Researcher: The target is the ligand-binding protein SH3 from Gammaproteobacteria, possibly a single domain of it: MWPNTTLPVKAKVLKPYQSAYPKPISFEVGEAVSLGEMDDEYPGWIRVTTADGNTGWAPLKYLVSSGPNDAIATTQYSAQELSAEAGESVELIKQLDGWAWCLDNEGRHGWLPSALLQPI

The starting design is a 72-residue minibinder: QEKEPSPSSIEEMMRRIIREIVRNLIENGEDEESYRKALKNLLKNPLFQKGGVKYEDLVKIFEELHKEALED

How does it sit?

Modeller: All structures and binding outcomes here are computed predictions, with no assay behind them. On the binder's first helix, M13, I17, E20 and I21 cover target V29, V64, S66, I72 and T74. R16 hydrogen-bonds to the backbone of target S65, and N24 to target T74 and T75. On the second helix, K37 forms a salt bridge with target E28, while A38, N41 and L42 line the target's V29–G30 loop. Binder L42 and F48 both meet target I72.

Researcher: What do R16D and L42F do to the binder?

Modeller: They bring a large predicted loss. In the parent, R16 bonds to the target S65 backbone and L42 rests against target G30 and I72. The variant cannot be placed reliably, so its contacts are unknown. Aspartate may be too short or phenylalanine too bulky.

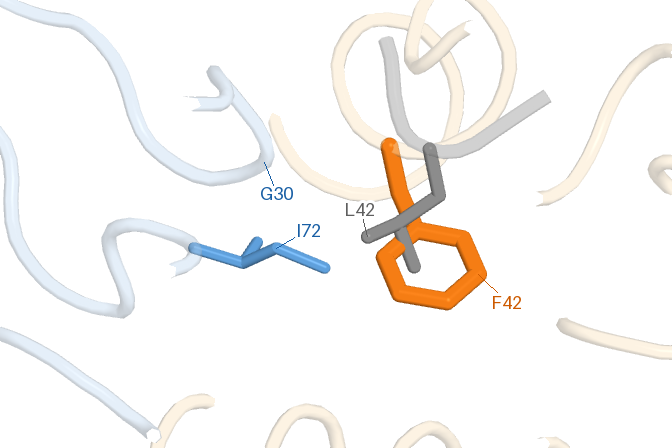
L42F beside target G30 and I72, with the old side chain gray, the new one orange and target residues blue. Dashes in these pictures mark polar contacts in a single prediction; the text follows the consensus of the predictions, so the two can differ.

Researcher: Back on the starting design, what about K37H with N41I?

Modeller: Predicted binding is about the same. H37 replaces the salt bridge to target E28 with a hydrogen bond. I41 gives up the bond to the target V29 backbone but lies against target E28, G30 and E31, which may compensate. The parent stays.

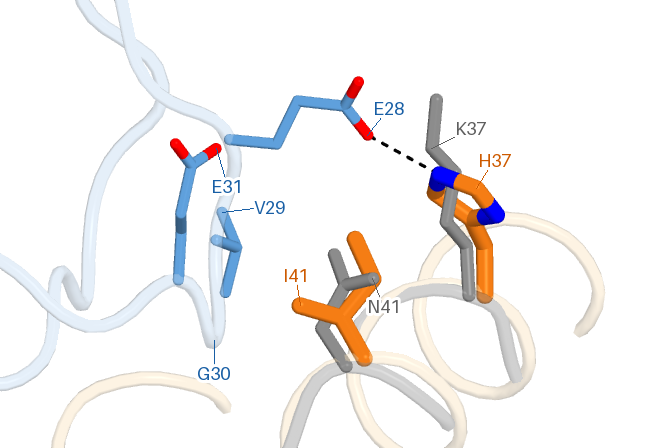
N41I and K37H with target E28, V29, G30 and E31.

Researcher: And I21W with N45H?

Modeller: That pair is predicted to impair binding. W21 still meets target V29 and T74, and H45, in a binder loop, settles against target I72. However, N24 now touches target T75 without a hydrogen bond, and L42 loses target I72. The larger rings may displace their neighbours.

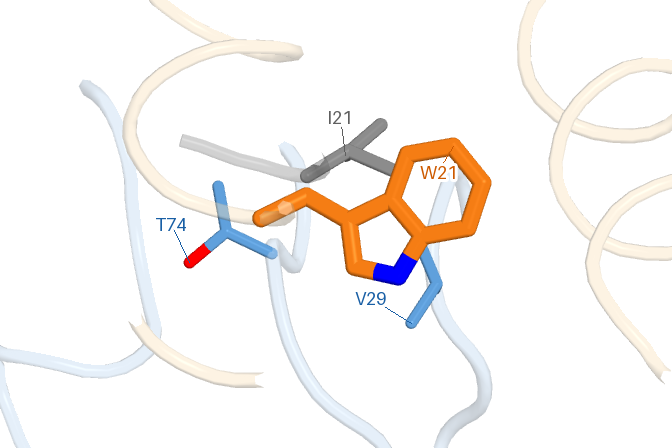
I21W with target V29 and T74.

Researcher: How do R16Y and E20L fare on the first helix?

Modeller: The predicted effect is neutral, so neither is kept. Y16 trades the backbone bond at target S65 for contact with target V64. L20 covers target V64 and T74 as glutamate does, suggesting that this contact needs no charge.

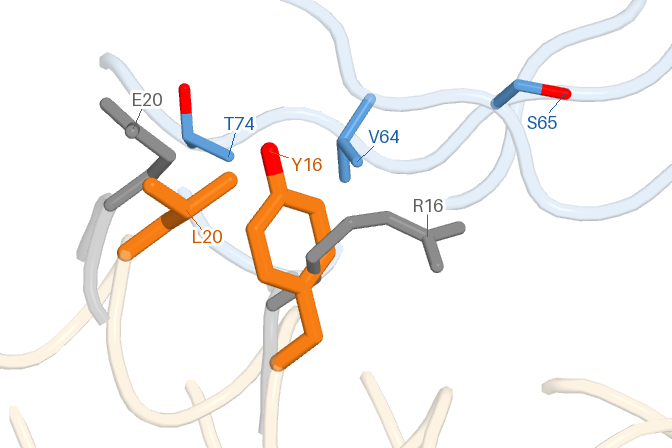
E20L and R16Y with target V64, S65 and T74.

Researcher: What does E63A do?

Modeller: It leaves predicted binding essentially unchanged. This position on the binder's fourth helix makes no lasting target contact with either side chain, and the parent stands.

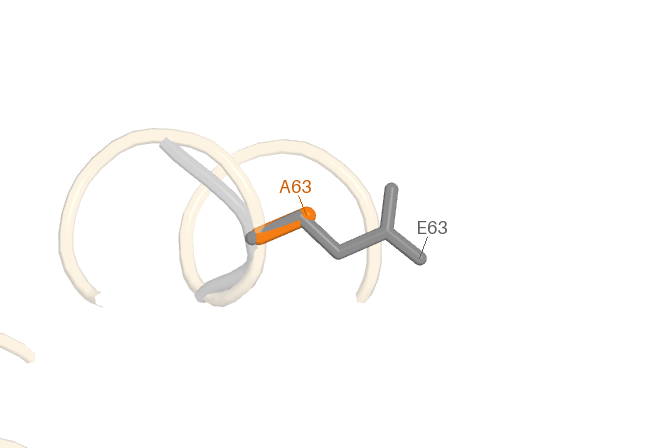
E63A, with no target residue near enough to draw.

Researcher: And Q49K with D72Q?

Modeller: There is no appreciable predicted change, and neither is carried forward. Binder position 49, in the third helix, and position 72, at the chain's end, have no stable hold on the target before or after.

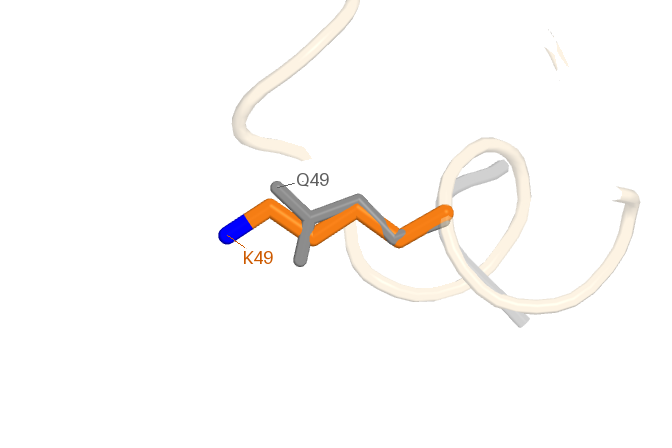
Q49K, with no target residue within drawing range.

Researcher: What happens with K37Y and N41W?

Modeller: The variant is predicted to bind worse. Y37 leans on target E28, and W41 on target E28, G30 and E31, but the salt bridge and the bond to the target V29 backbone are gone. Two large aromatics may be a poor exchange along this acidic stretch.

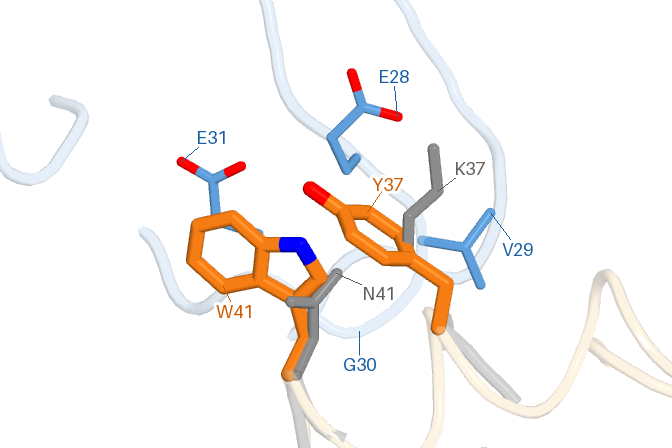
N41W and K37Y with target E28, V29, G30 and E31.

Researcher: What about N24K?

Modeller: It gives a predicted gain and becomes the parent. Asparagine's hydrogen bonds to target T74 and T75 give way to a lysine that lies along T74 and bonds to the backbone of target K61. Binder I17 also picks up target S66. Lysine's length probably helps, carrying a hydrogen-bond donor to a carbonyl beyond asparagine's reach.

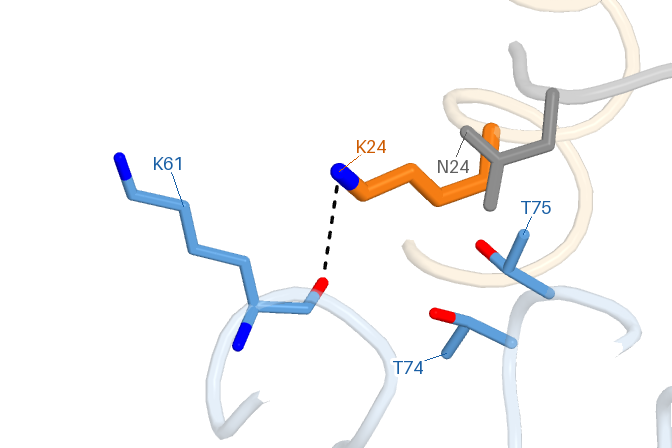
N24K with target K61, T74 and T75.

Researcher: On that parent, what do I17V and N45S do?

Modeller: Predicted binding is stronger, and both are carried forward. V17 keeps target V64 and I72 but releases target S66, which binder L47 now touches. S45 only grazes target A32 and I72, as asparagine does, and K37 loses its salt bridge to target E28. Smaller side chains may let the helices settle better, but neither edit can be credited alone.

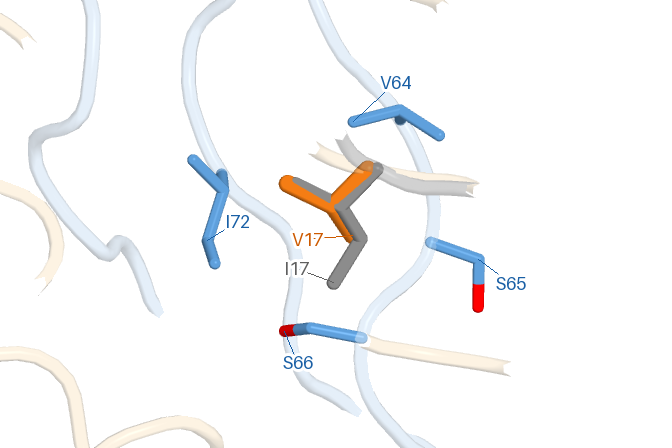
I17V with target V64, S65, S66 and I72.

Researcher: How about S45L with P46W?

Modeller: The predicted effect is strongly negative. In the parent, both positions skim target A32 where the binder's third helix begins. The variant has no dependable binding arrangement, so crowding, or losing proline's constraint on the backbone, can only be a guess.

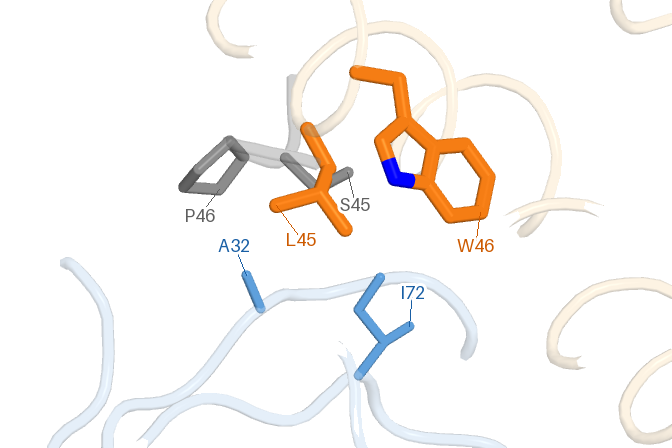
P46W and S45L laid over the parent's pose, with target A32 and I72.

Researcher: What does P5Y do?

Modeller: Predicted binding holds level. Proline, in the binder's opening loop, has no regular target partner, and tyrosine merely brushes target G67 and P68, apparently too lightly to matter. P5 stays.

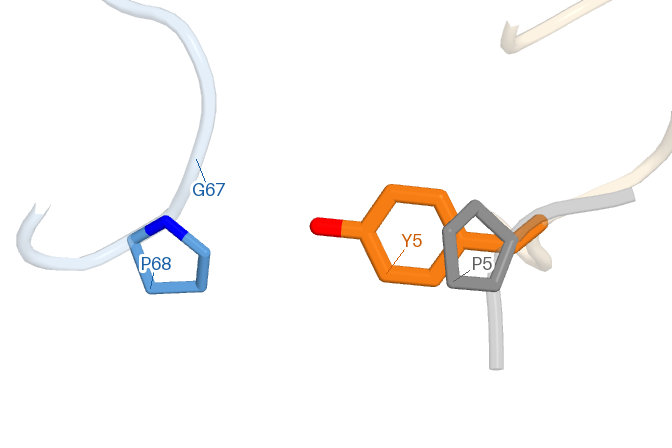
P5Y with target G67 and P68.

Researcher: And R23K?

Modeller: It is predicted to bind about as well, and is not kept. Neither side chain at this first-helix position steadily engages the target. Neighbouring K24 loses its bond to the target K61 backbone, so that bond alone may not explain the gain from N24K.

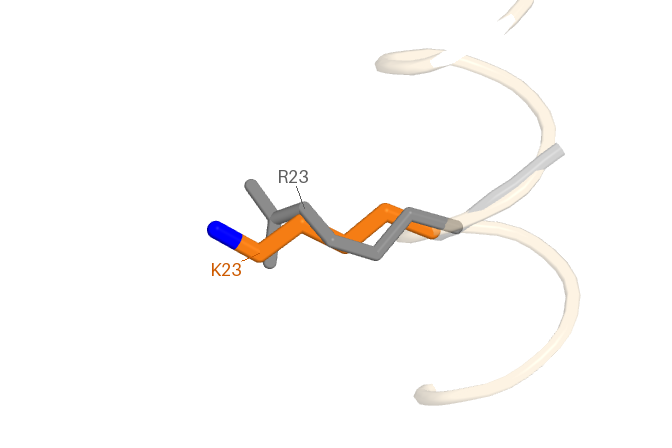
R23K, with no target residue close enough to show.

Researcher: What comes of M13L with N41Q?

Modeller: Predicted binding is much weaker. L13 keeps target S66 and adds target I72, while Q41 touches target V29, G30 and E31 without asparagine's backbone bond. Along the first helix, R16 gains target V64, E20 moves from target V64 to T74, I21 loses target T74, and K24 loses its bond to target K61. Since the round with N41I tolerates losing the V29 bond, this wider rearrangement may matter more.

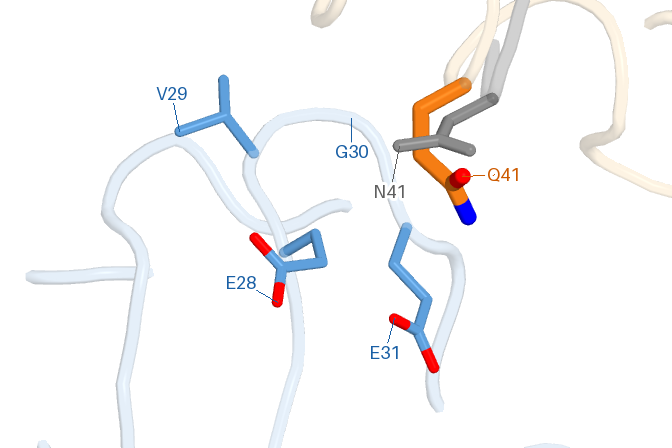
N41Q with target E28, V29, G30 and E31.

Researcher: What about K24M and L42G?

Modeller: Together they are predicted to impair binding severely, and no trustworthy placement emerges. Methionine cannot donate lysine's hydrogen bond to target K61. Glycine removes the side chain covering target G30 and I72 and tends to destabilize helices. Either edit could contribute.

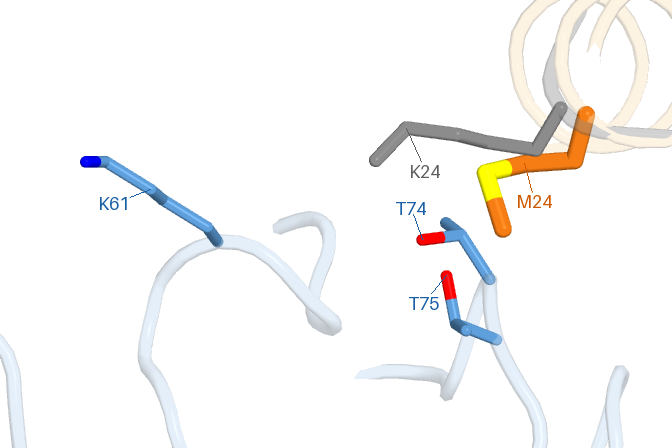
K24M laid over the parent's pose, with target K61, T74 and T75.

Researcher: And L42G paired with A38L?

Modeller: This too is a large predicted loss, with the binder's position unresolved. The parent's A38 sits against target V29, where leucine may not fit. Every round replacing L42 fares much worse, which suggests it matters, although none changes it alone.

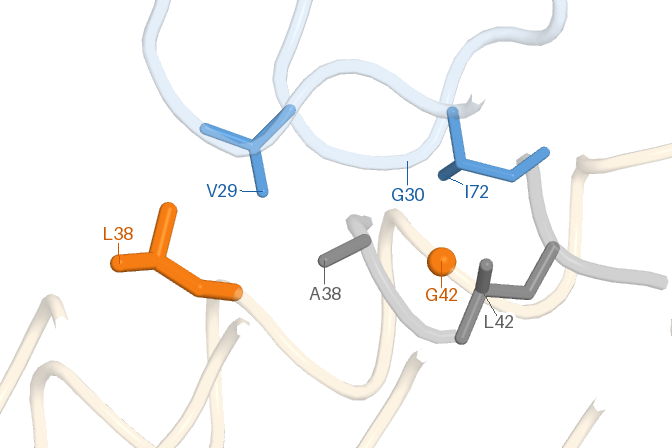
L42G and A38L with target V29, G30 and I72.

Researcher: What do L47Q and F48Y do on the third helix?

Modeller: The design is predicted to bind far worse. Q47 hydrogen-bonds to target S66 in place of leucine's packing, and Y48 loses phenylalanine's contact with target I72. Added polarity may disrupt a hydrophobic patch, and the new bond seems not to repay it.

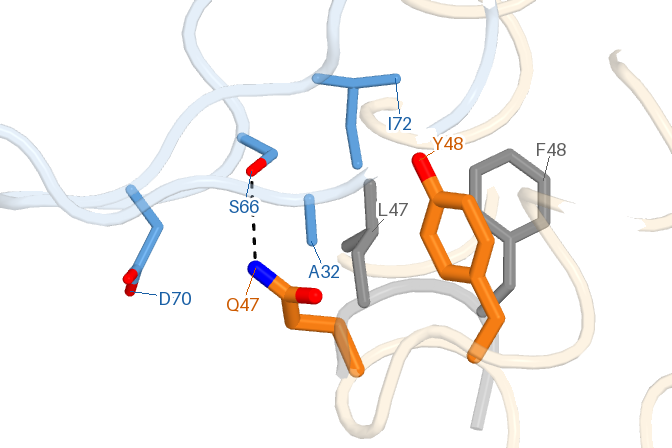
L47Q and F48Y with target A32, S66, D70 and I72.

Researcher: Which design is best overall?

Modeller: The one carrying N24K, I17V and N45S. It is predicted to bind far better than the start, with a confidently modelled interface: QEKEPSPSSIEEMMRRVIREIVRKLIENGEDEESYRKALKNLLKSPLFQKGGVKYEDLVKIFEELHKEALED

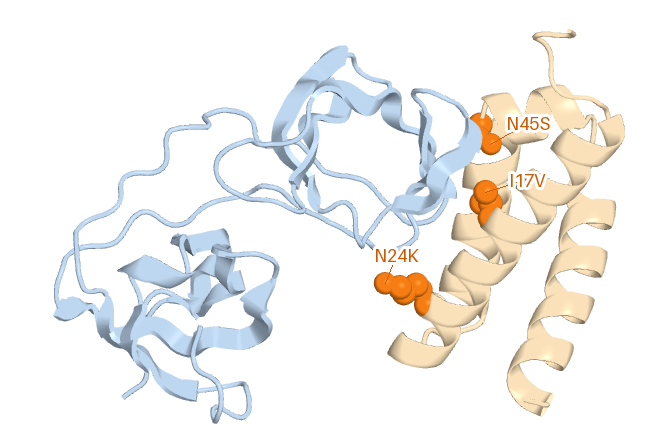
The final complex, with the target pale blue, the binder pale orange and side chains that differ from the start as orange spheres.

Researcher: So what does this target want from a binder?

Modeller: The predictions favor a closely fitted, mostly hydrophobic face. Binder V17, L42 and F48 surround target I72; I21, L25 and A38 cover target V29; M13 and L47 meet target S66; and V17 and E20 rest on target V64. Among polar residues, they favor lysine at binder position 24, the only gain traced to a single edit, while N41 supplies a bond to the target backbone. The salt bridge to target E28 appears dispensable, and edits away from the interface offer little.

They disfavor tryptophan at binder positions 21, 41 and 46, glycine or phenylalanine at 42, more polar residues at 47 and 48, and M13L combined with N41Q. Each of those cautions comes from paired edits, so the share of any one residue remains an inference.